The target is a bacterial antibiotic biosynthesis monooxygenase.

Target sequence: MVVVVFRSRLKEGGEAELGKVGMRMYELASAMPGFLSYKDFVAEDGENVSIIEFDSIETVDAWREHPEHREAQRRARTEFFTEYQIQVCTPVRERAFKG

Starting nanobody sequence: EVQLVESGGGLVQAGGSLRLFCAASGFTYDSPASAWLRQAPGKRREWVADILLSGRTSYADSVKDRFTISRDNAKNTVSLQMNSLKPEDTAIYFCARTRGFYFDLRDRSEDQYAYWGQGTQVTVSS

Modelled complex:
């Protein structure tokens, strides 16, 4: 299992266009055979965090190489974000509870 | 104001077919996942089928090959074609959507969904 952590901060006024791009990126990720989950978070200080889970690194690479995803990321880097970072991770230890 | 409204329920003999419809209004984005769940008397809502924004579909084992979920983006509707109905399919059927950019394939419980219709009754007589 691979966890993608995408952190970002928006340029002022970018929320609507980012919403459209984000929806399209979700659509592309969820179409991948190894897609498991996608969730967005907003920190109190305004930082956005997306956590996306896939079953393998191969699935992540296929998603990242999709032409439309590559174009959306290019636009995001130049038009929407003041900063961002991406970490592609594998869990070292895992525990879960659901009440 | 967001709304989901189900229609198409009714009484049908075993072996028959019904088609359910779910009309959505007031949403500013298409939902990442739209689903049908059902609730038989005295039971929790159980997941029946979902369709993702990508068009990817999934079904509970109990309805696989008998039910088909589909989406019409022009009419902003999701439908459930139910064939070869059995008495155990008797339930209130609800359409549901997840909130925002959220979906987890491993969690098909009612807790995953944020928006719900009022439900439509399907009764299958033996």
């Amino acid at each position: 299992m691979v966890v993608v952590v995408f952190r970002s901060r928006l340029k002022e006024g970018g929320e609507a266009e980012l919403g459209k791009v984000g929806m399209r990126m979700y659509e592309l990720a969820s179409a991948m055979p190894g897609f498991l989950s996608y969730k967005d978070f907003v920190a109190e200080d305004g930082e956005n965090v997306s956590i996306i889970e896939f079953d393998s690194i191969e699935t992540v690479d296929a998603w990242r190489e999709h032409p439309e995803h590559r174009e959306a990321q290019r636009r995001a880097r130049t038009e929407f974000f003041t900063e961002y970072q991406i970490q592609v991770c594998t869990p070292v230890r895992e525990r879960a509870f659901k009440g | 104001e967001v709304q989901l409204v189900e229609s198409g329920g009714g009484l049908v003999q075993a072996g028959g077919s019904l088609r359910l419809f779910c009309a959505a209004s007031g949403f500013t984005y298409d939902s990442p996942a739209s689903a049908w769940l059902r609730q038989a008397p005295g039971k929790r809502r159980e997941w029946v089928a979902d369709i993702l924004l990508s068009g990817r579909t999934s079904y509970a084992d109990s309805v696989k090959d008998r039910f088909t979920i589909s989406r019409d983006n022009a009419k902003n509707t999701v439908s459930l074609q139910m064939n070869s109905l059995k008495p155990e399919d008797t339930a209130i059927y609800f359409c549901a959507r997840t909130r925002g950019f959220y979906f987890d394939l491993r969690d098909r419980s009612e807790d995953q969904y944020a928006y719900w219709g009022q439900g439509t009754q399907v009764t299958v007589s033996s």

All structures and effects on binding described here are computational predictions, not measurements.

Changing binder aspartate 30 to glutamate in CDR1 and arginine 106 to asparagine in CDR3 (sequential numbering) is predicted to be deleterious. In the starting parent, Asp30 only grazes target Met23, whereas Arg106 rests on target Leu36, hydrogen-bonds to Ser37 and forms a salt bridge with Glu53. Losing the arginine is the likelier cause, but the changes are not separated and the variant cannot be placed reliably.

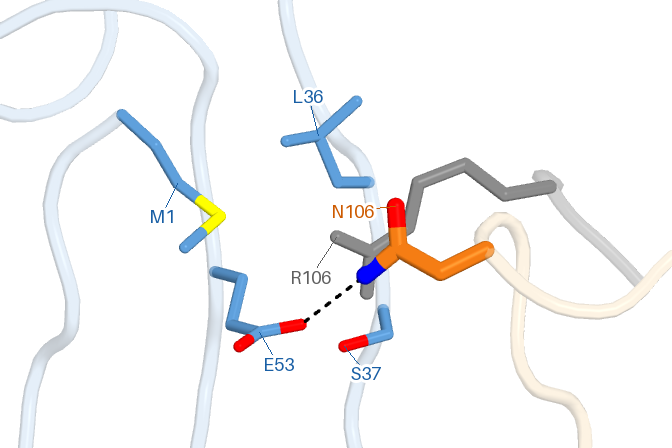
Arginine 106 to asparagine, with the old side chain in gray, the new in orange, and target Met1, Leu36, Ser37 and Glu53 in blue. These views use one predicted model apiece and draw its polar contacts as dashes; the text counts only contacts that most of the models share.

In CDR2, arginine 56 to histidine is computed to be unfavorable. The parent's Arg56 donates a hydrogen bond to the backbone of target Met32. A histidine ring may fit poorly beside this loop, though there is no dependable model of the variant to show it.

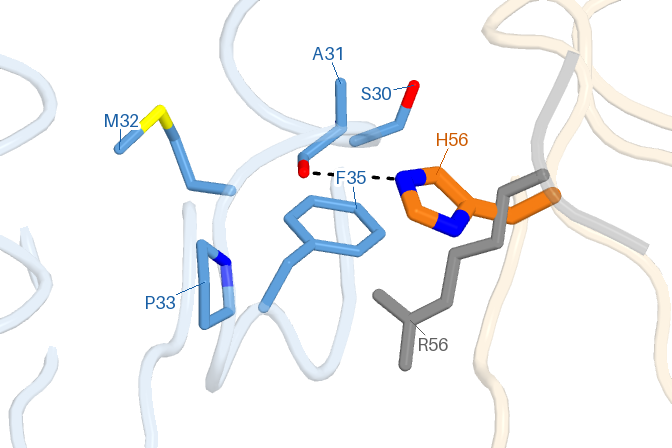
Arginine 56 to histidine, near target Ser30, Ala31, Met32 and Pro33.

Leucine 53 to lysine, also in CDR2, is predicted to be deleterious. Leu53 lies against Met23, Tyr26 and Glu27 of the target helix. The variant's binding mode is uncertain, but a charged group probably suits this largely nonpolar patch poorly, despite the nearby glutamate.

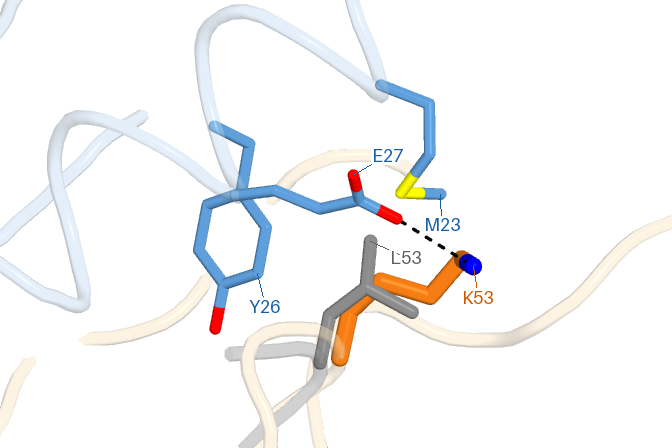
Leucine 53 to lysine, with target Met23, Tyr26 and Glu27.

The CDR1 change of proline 32 to methionine is predicted to be beneficial, and this variant becomes the parent. Both residues contact target Tyr26 and make a backbone hydrogen bond to it, while elsewhere binder Phe101 loses contact with target Tyr38. The contacts do not explain the gain; a flexible nonpolar side chain may simply settle more easily here.

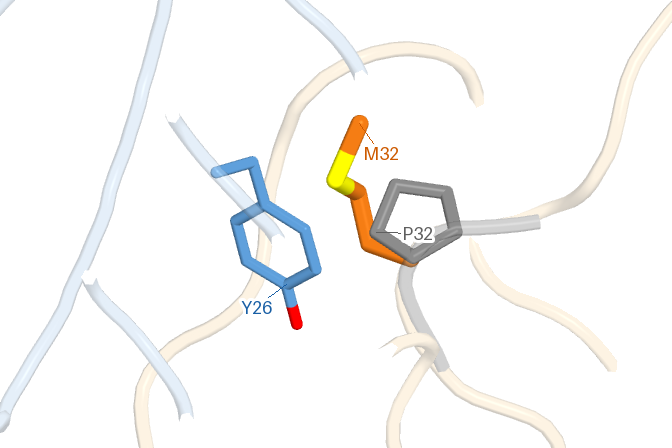
Proline 32 to methionine, beside target Tyr26.

On this parent, arginine 56 to alanine is computed to be unfavorable. Arg56 here hydrogen-bonds to the backbone of target Ser30 and Met32, which a methyl group cannot do. The variant has no well-defined placement, but the result suggests a role for a suitable polar side chain.

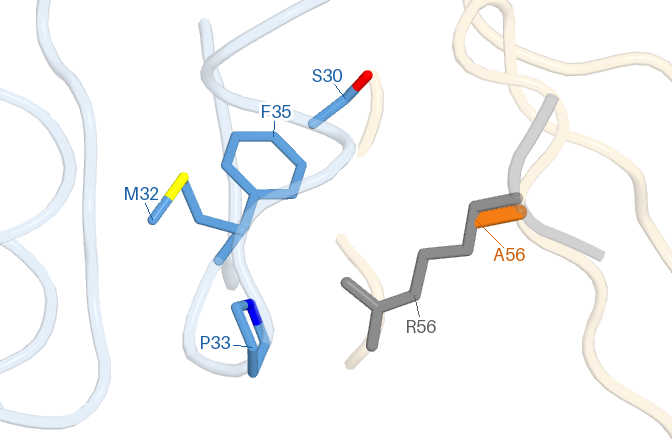
Arginine 56 to alanine, with target Ser30, Met32, Pro33 and Phe35.

Aspartate 104 to glycine in CDR3 is predicted to be strongly deleterious. Asp104 sits against target Ser37, close to the like charge of Glu53, so its removal might have been expected to help. No reliable complex emerges, and one possibility is that glycine loosens a segment whose backbone pairs with the target strand.

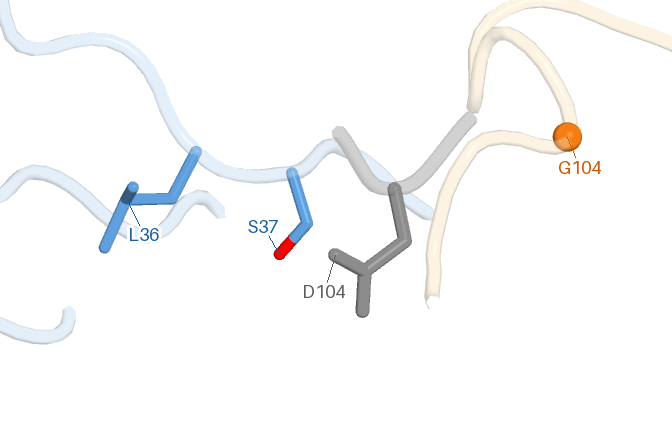
Aspartate 104 to glycine, superimposed on the parent's pose, with target Leu36 and Ser37.

Changing binder methionine 32 to tyrosine is computed to be unfavorable. The tyrosine keeps the interactions with target Tyr26, reaches Met23 and Tyr38, and hydrogen-bonds to Asp40. Binder Asp111 also gains a salt bridge with target Lys98. These added contacts do not account for the outcome, although accommodating a bulky, rigid ring may carry a cost.

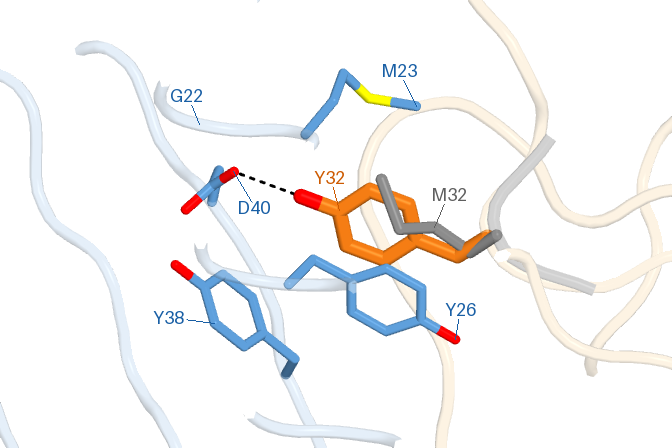
Methionine 32 to tyrosine, among target Met23, Tyr26, Tyr38 and Asp40.

Phenylalanine 103 to tyrosine in CDR3 is predicted to be beneficial and is carried forward. The main-chain hydrogen bond with target Tyr38 persists, though the ring's contact with target Tyr26 is absent from this model. The neighboring binder Asp104 now meets target Lys39 in a salt bridge, so the benefit may come indirectly from a small shift of the loop.

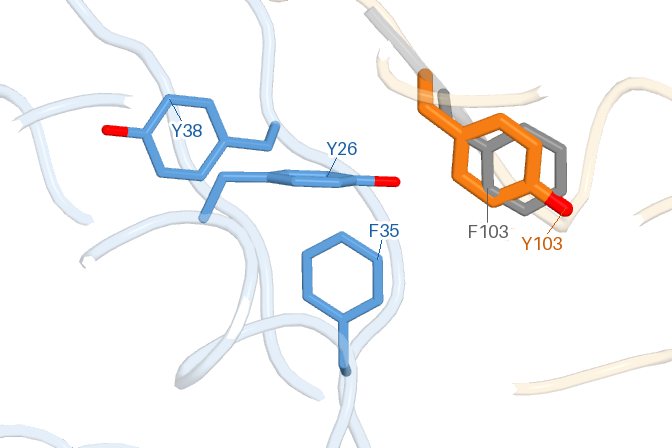
Phenylalanine 103 to tyrosine, with target Tyr26, Phe35 and Tyr38.

For arginine 106 to methionine, the computed effect is strongly unfavorable. Methionine could in principle cover target Leu36, but it cannot replace arginine's hydrogen bond to Ser37 or its salt bridge with Glu53. Although the variant's position on the target is unresolved, this result and the earlier asparagine variant both point to a need for a long, positively charged side chain.

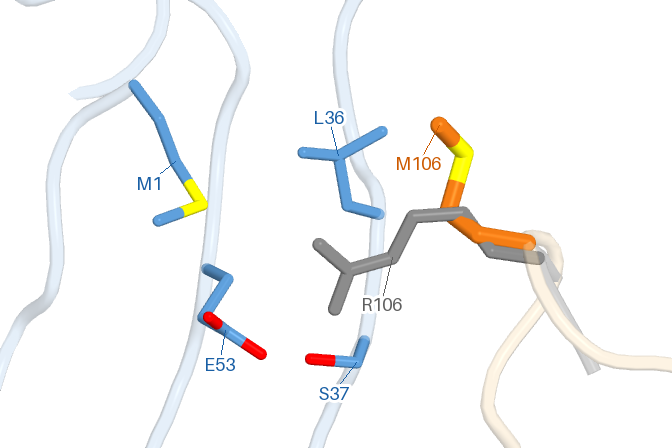
Arginine 106 to methionine, overlaid on the parent's pose, with target Met1, Leu36, Ser37 and Glu53.

Binder methionine 32 to valine is predicted to be strongly deleterious. The parent's methionine lies on target Tyr26 and makes a backbone hydrogen bond to it; the variant yields no trustworthy arrangement. Valine is short and branches next to the backbone, so reach and flexibility seem to matter beyond hydrophobicity alone.

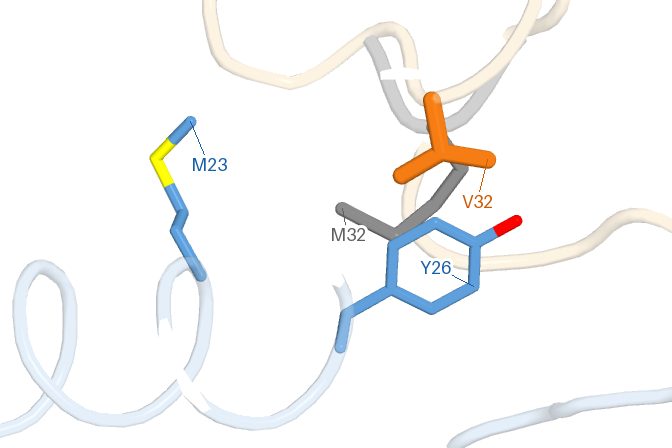
Methionine 32 to valine, near target Met23 and Tyr26.

Together, tyrosine 102 to histidine and leucine 105 to arginine in CDR3 are computed to be favorable, and both pass into the parent. His102 keeps the contact with target Lys39, adds Asp40 and Phe41, and hydrogen-bonds to the Asp40 backbone. Arg105 retains leucine's packing and main-chain hydrogen bond with target Leu36, but not its contact with Phe35. Elsewhere, binder Leu52 and Ser54 gain interactions with target Ser30, while binder Phe101 loses its main-chain bond to target Asp40. This variant alone cannot assign credit to either change.

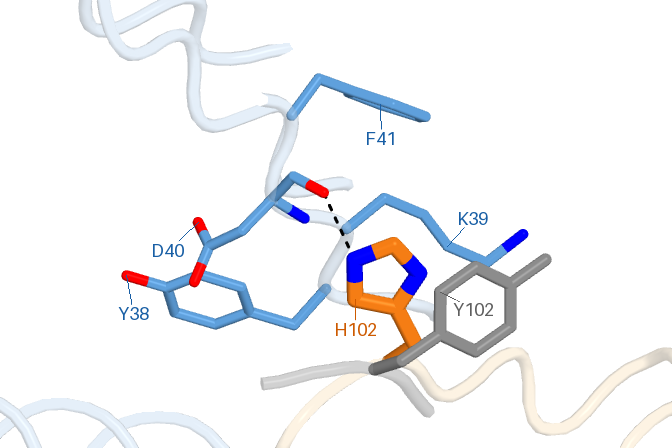
Tyrosine 102 to histidine, with target Tyr38, Lys39, Asp40 and Phe41.

Serine 54 to threonine in CDR2 is predicted to be strongly deleterious. Ser54 nestles against target Glu27, Ser30 and Ala31, hydrogen-bonding to the Ser30 side chain and the backbone of Ser30 and Ala31. Thr54 only brushes the helix, and binder Leu52 and Arg56 lose their contacts with target Ser30 and Ala31, respectively. There appears to be no room for the extra methyl group.

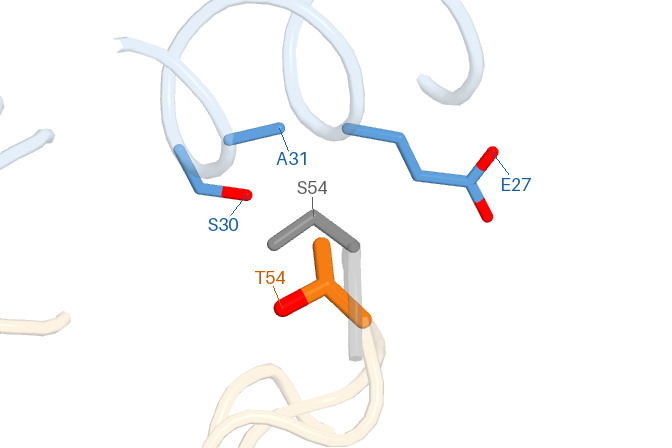
Serine 54 to threonine, beside target Glu27, Ser30 and Ala31.

Reverting histidine 102 to tyrosine is computed to be favorable and gives the new parent. Tyr102 contacts target Lys39 and Phe41 without histidine's hydrogen bond to Asp40. Binder Met32 regains its backbone bond to target Tyr26, and binder Phe101 settles against target Gly19 and Gly22. Because this variant differs from the parent of the double change only by Arg105, the earlier gain can be attributed to that arginine.

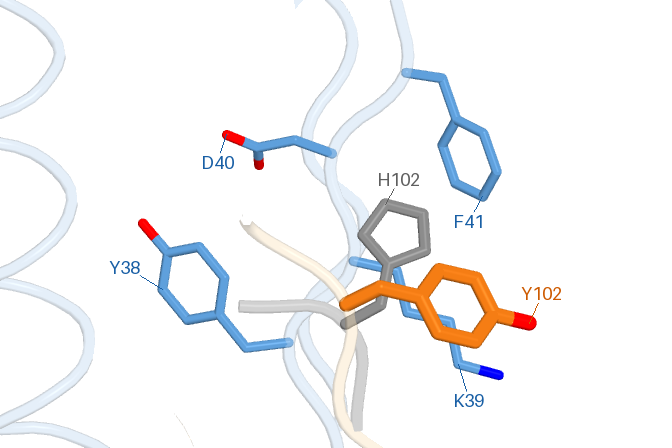
Histidine 102 to tyrosine, with target Tyr38, Lys39, Asp40 and Phe41.

Glycine 100 to leucine in CDR3 is predicted to be beneficial and is retained. Glycine makes no persistent contact, and leucine only skims target Met23, while binder Met32 and Phe101 lose touch with target Tyr38 and Gly19, respectively. The contacts offer little explanation, but replacing a flexible glycine may steady the loop.

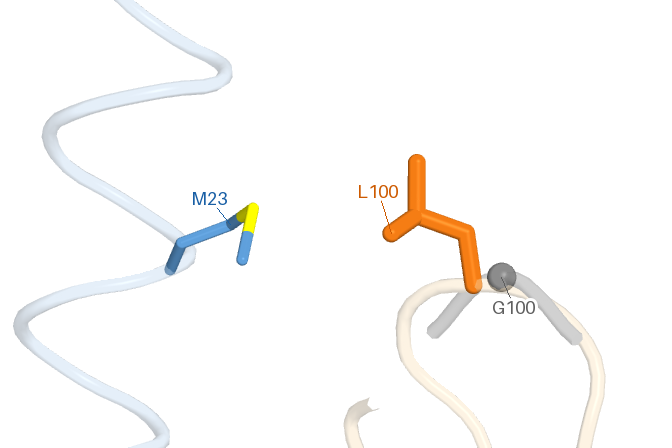
Glycine 100 to leucine, near target Met23.

Arginine 56 to serine is predicted to be neutral, and the parent keeps arginine. Arg56 lies on target Ala31 and hydrogen-bonds to the backbone of target Met32, whereas serine makes only glancing contact with target Ser30. The arginine's interactions thus seem dispensable here. The contrast with histidine and alanine could reflect either serine's small polar side chain or the changed parent.

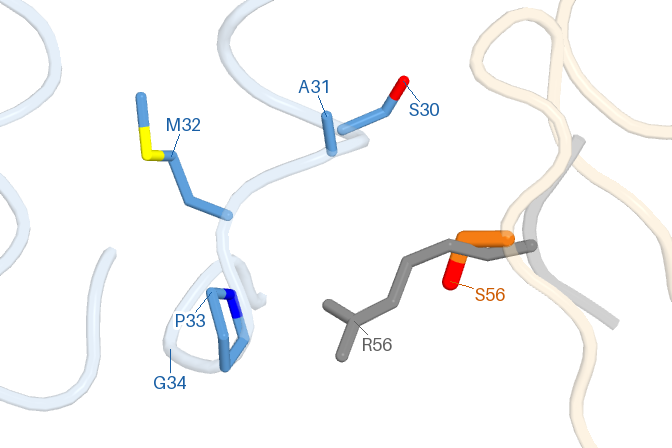
Arginine 56 to serine, with target Ser30, Ala31, Met32 and Pro33.

Changing tyrosine 102 to leucine is computed to be strongly unfavorable. Either residue contacts target Lys39, but binder Leu53, Tyr103 and Asp104 lose their packing against target Met23, Tyr26 and Lys39, respectively. New CDR2 interactions with target Ser30 and Pro33 evidently do not compensate. A flat ring at position 102 may help seat the loop along the strand.

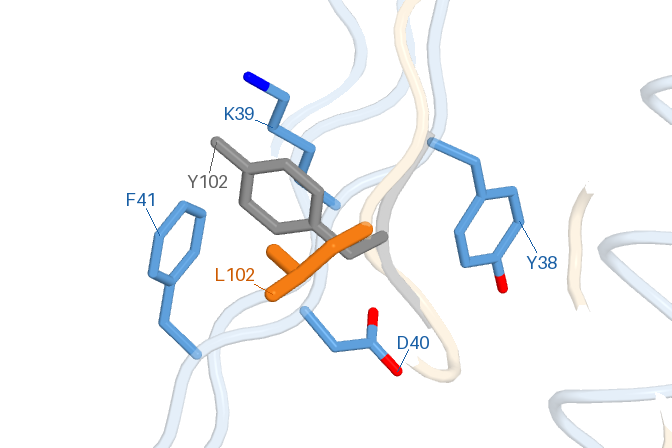
Tyrosine 102 to leucine, with target Tyr38, Lys39, Asp40 and Phe41.

The best design combines proline 32 to methionine, glycine 100 to leucine, phenylalanine 103 to tyrosine and leucine 105 to arginine. Its interface is modelled with confidence and is predicted to be far more favorable than that of the starting nanobody.

Final sequence: EVQLVESGGGLVQAGGSLRLFCAASGFTYDSMASAWLRQAPGKRREWVADILLSGRTSYADSVKDRFTISRDNAKNTVSLQMNSLKPEDTAIYFCARTRLFYYDRRDRSEDQYAYWGQGTQVTVSS

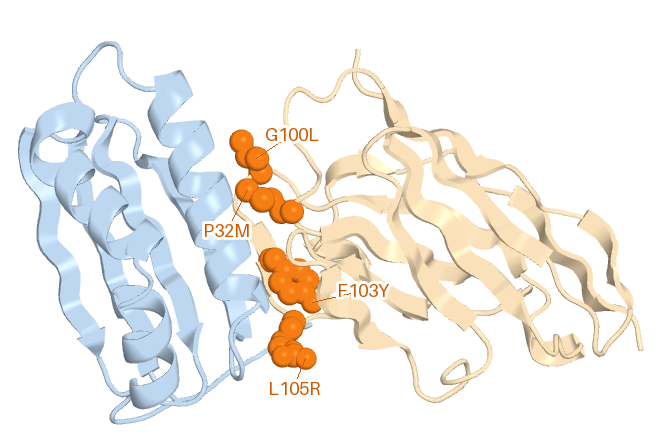
The final complex, with the target in pale blue, the binder in pale orange and the side chains that differ from the start as orange spheres.

The predictions favor a binder whose CDR3 runs along the target strand, with the backbone of binder residues 101, 103 and 105 hydrogen-bonded to target Asp40, Tyr38 and Leu36. In this loop they prefer leucine to glycine at 100, tyrosine at 102 and 103, and arginine at 105, which in the final model also bonds to the backbone of target Phe35. Complementary charges flank the pairing: binder Arg106 with target Glu53, Asp104 with target Lys39, and Asp107, which is not varied, with target Lys98.

Against the target helix, the predictions favor flexible or aliphatic nonpolar side chains, binder Met32 and Leu53, over target Met23 and Tyr26, and a small serine at 54 beside target Ser30. Position 56 accepts arginine or, in the final background, serine. The changes most clearly to avoid are valine at 32, threonine at 54, leucine at 102, glycine at 104 and methionine at 106, with smaller predicted penalties for tyrosine at 32, lysine at 53 and histidine or alanine at 56.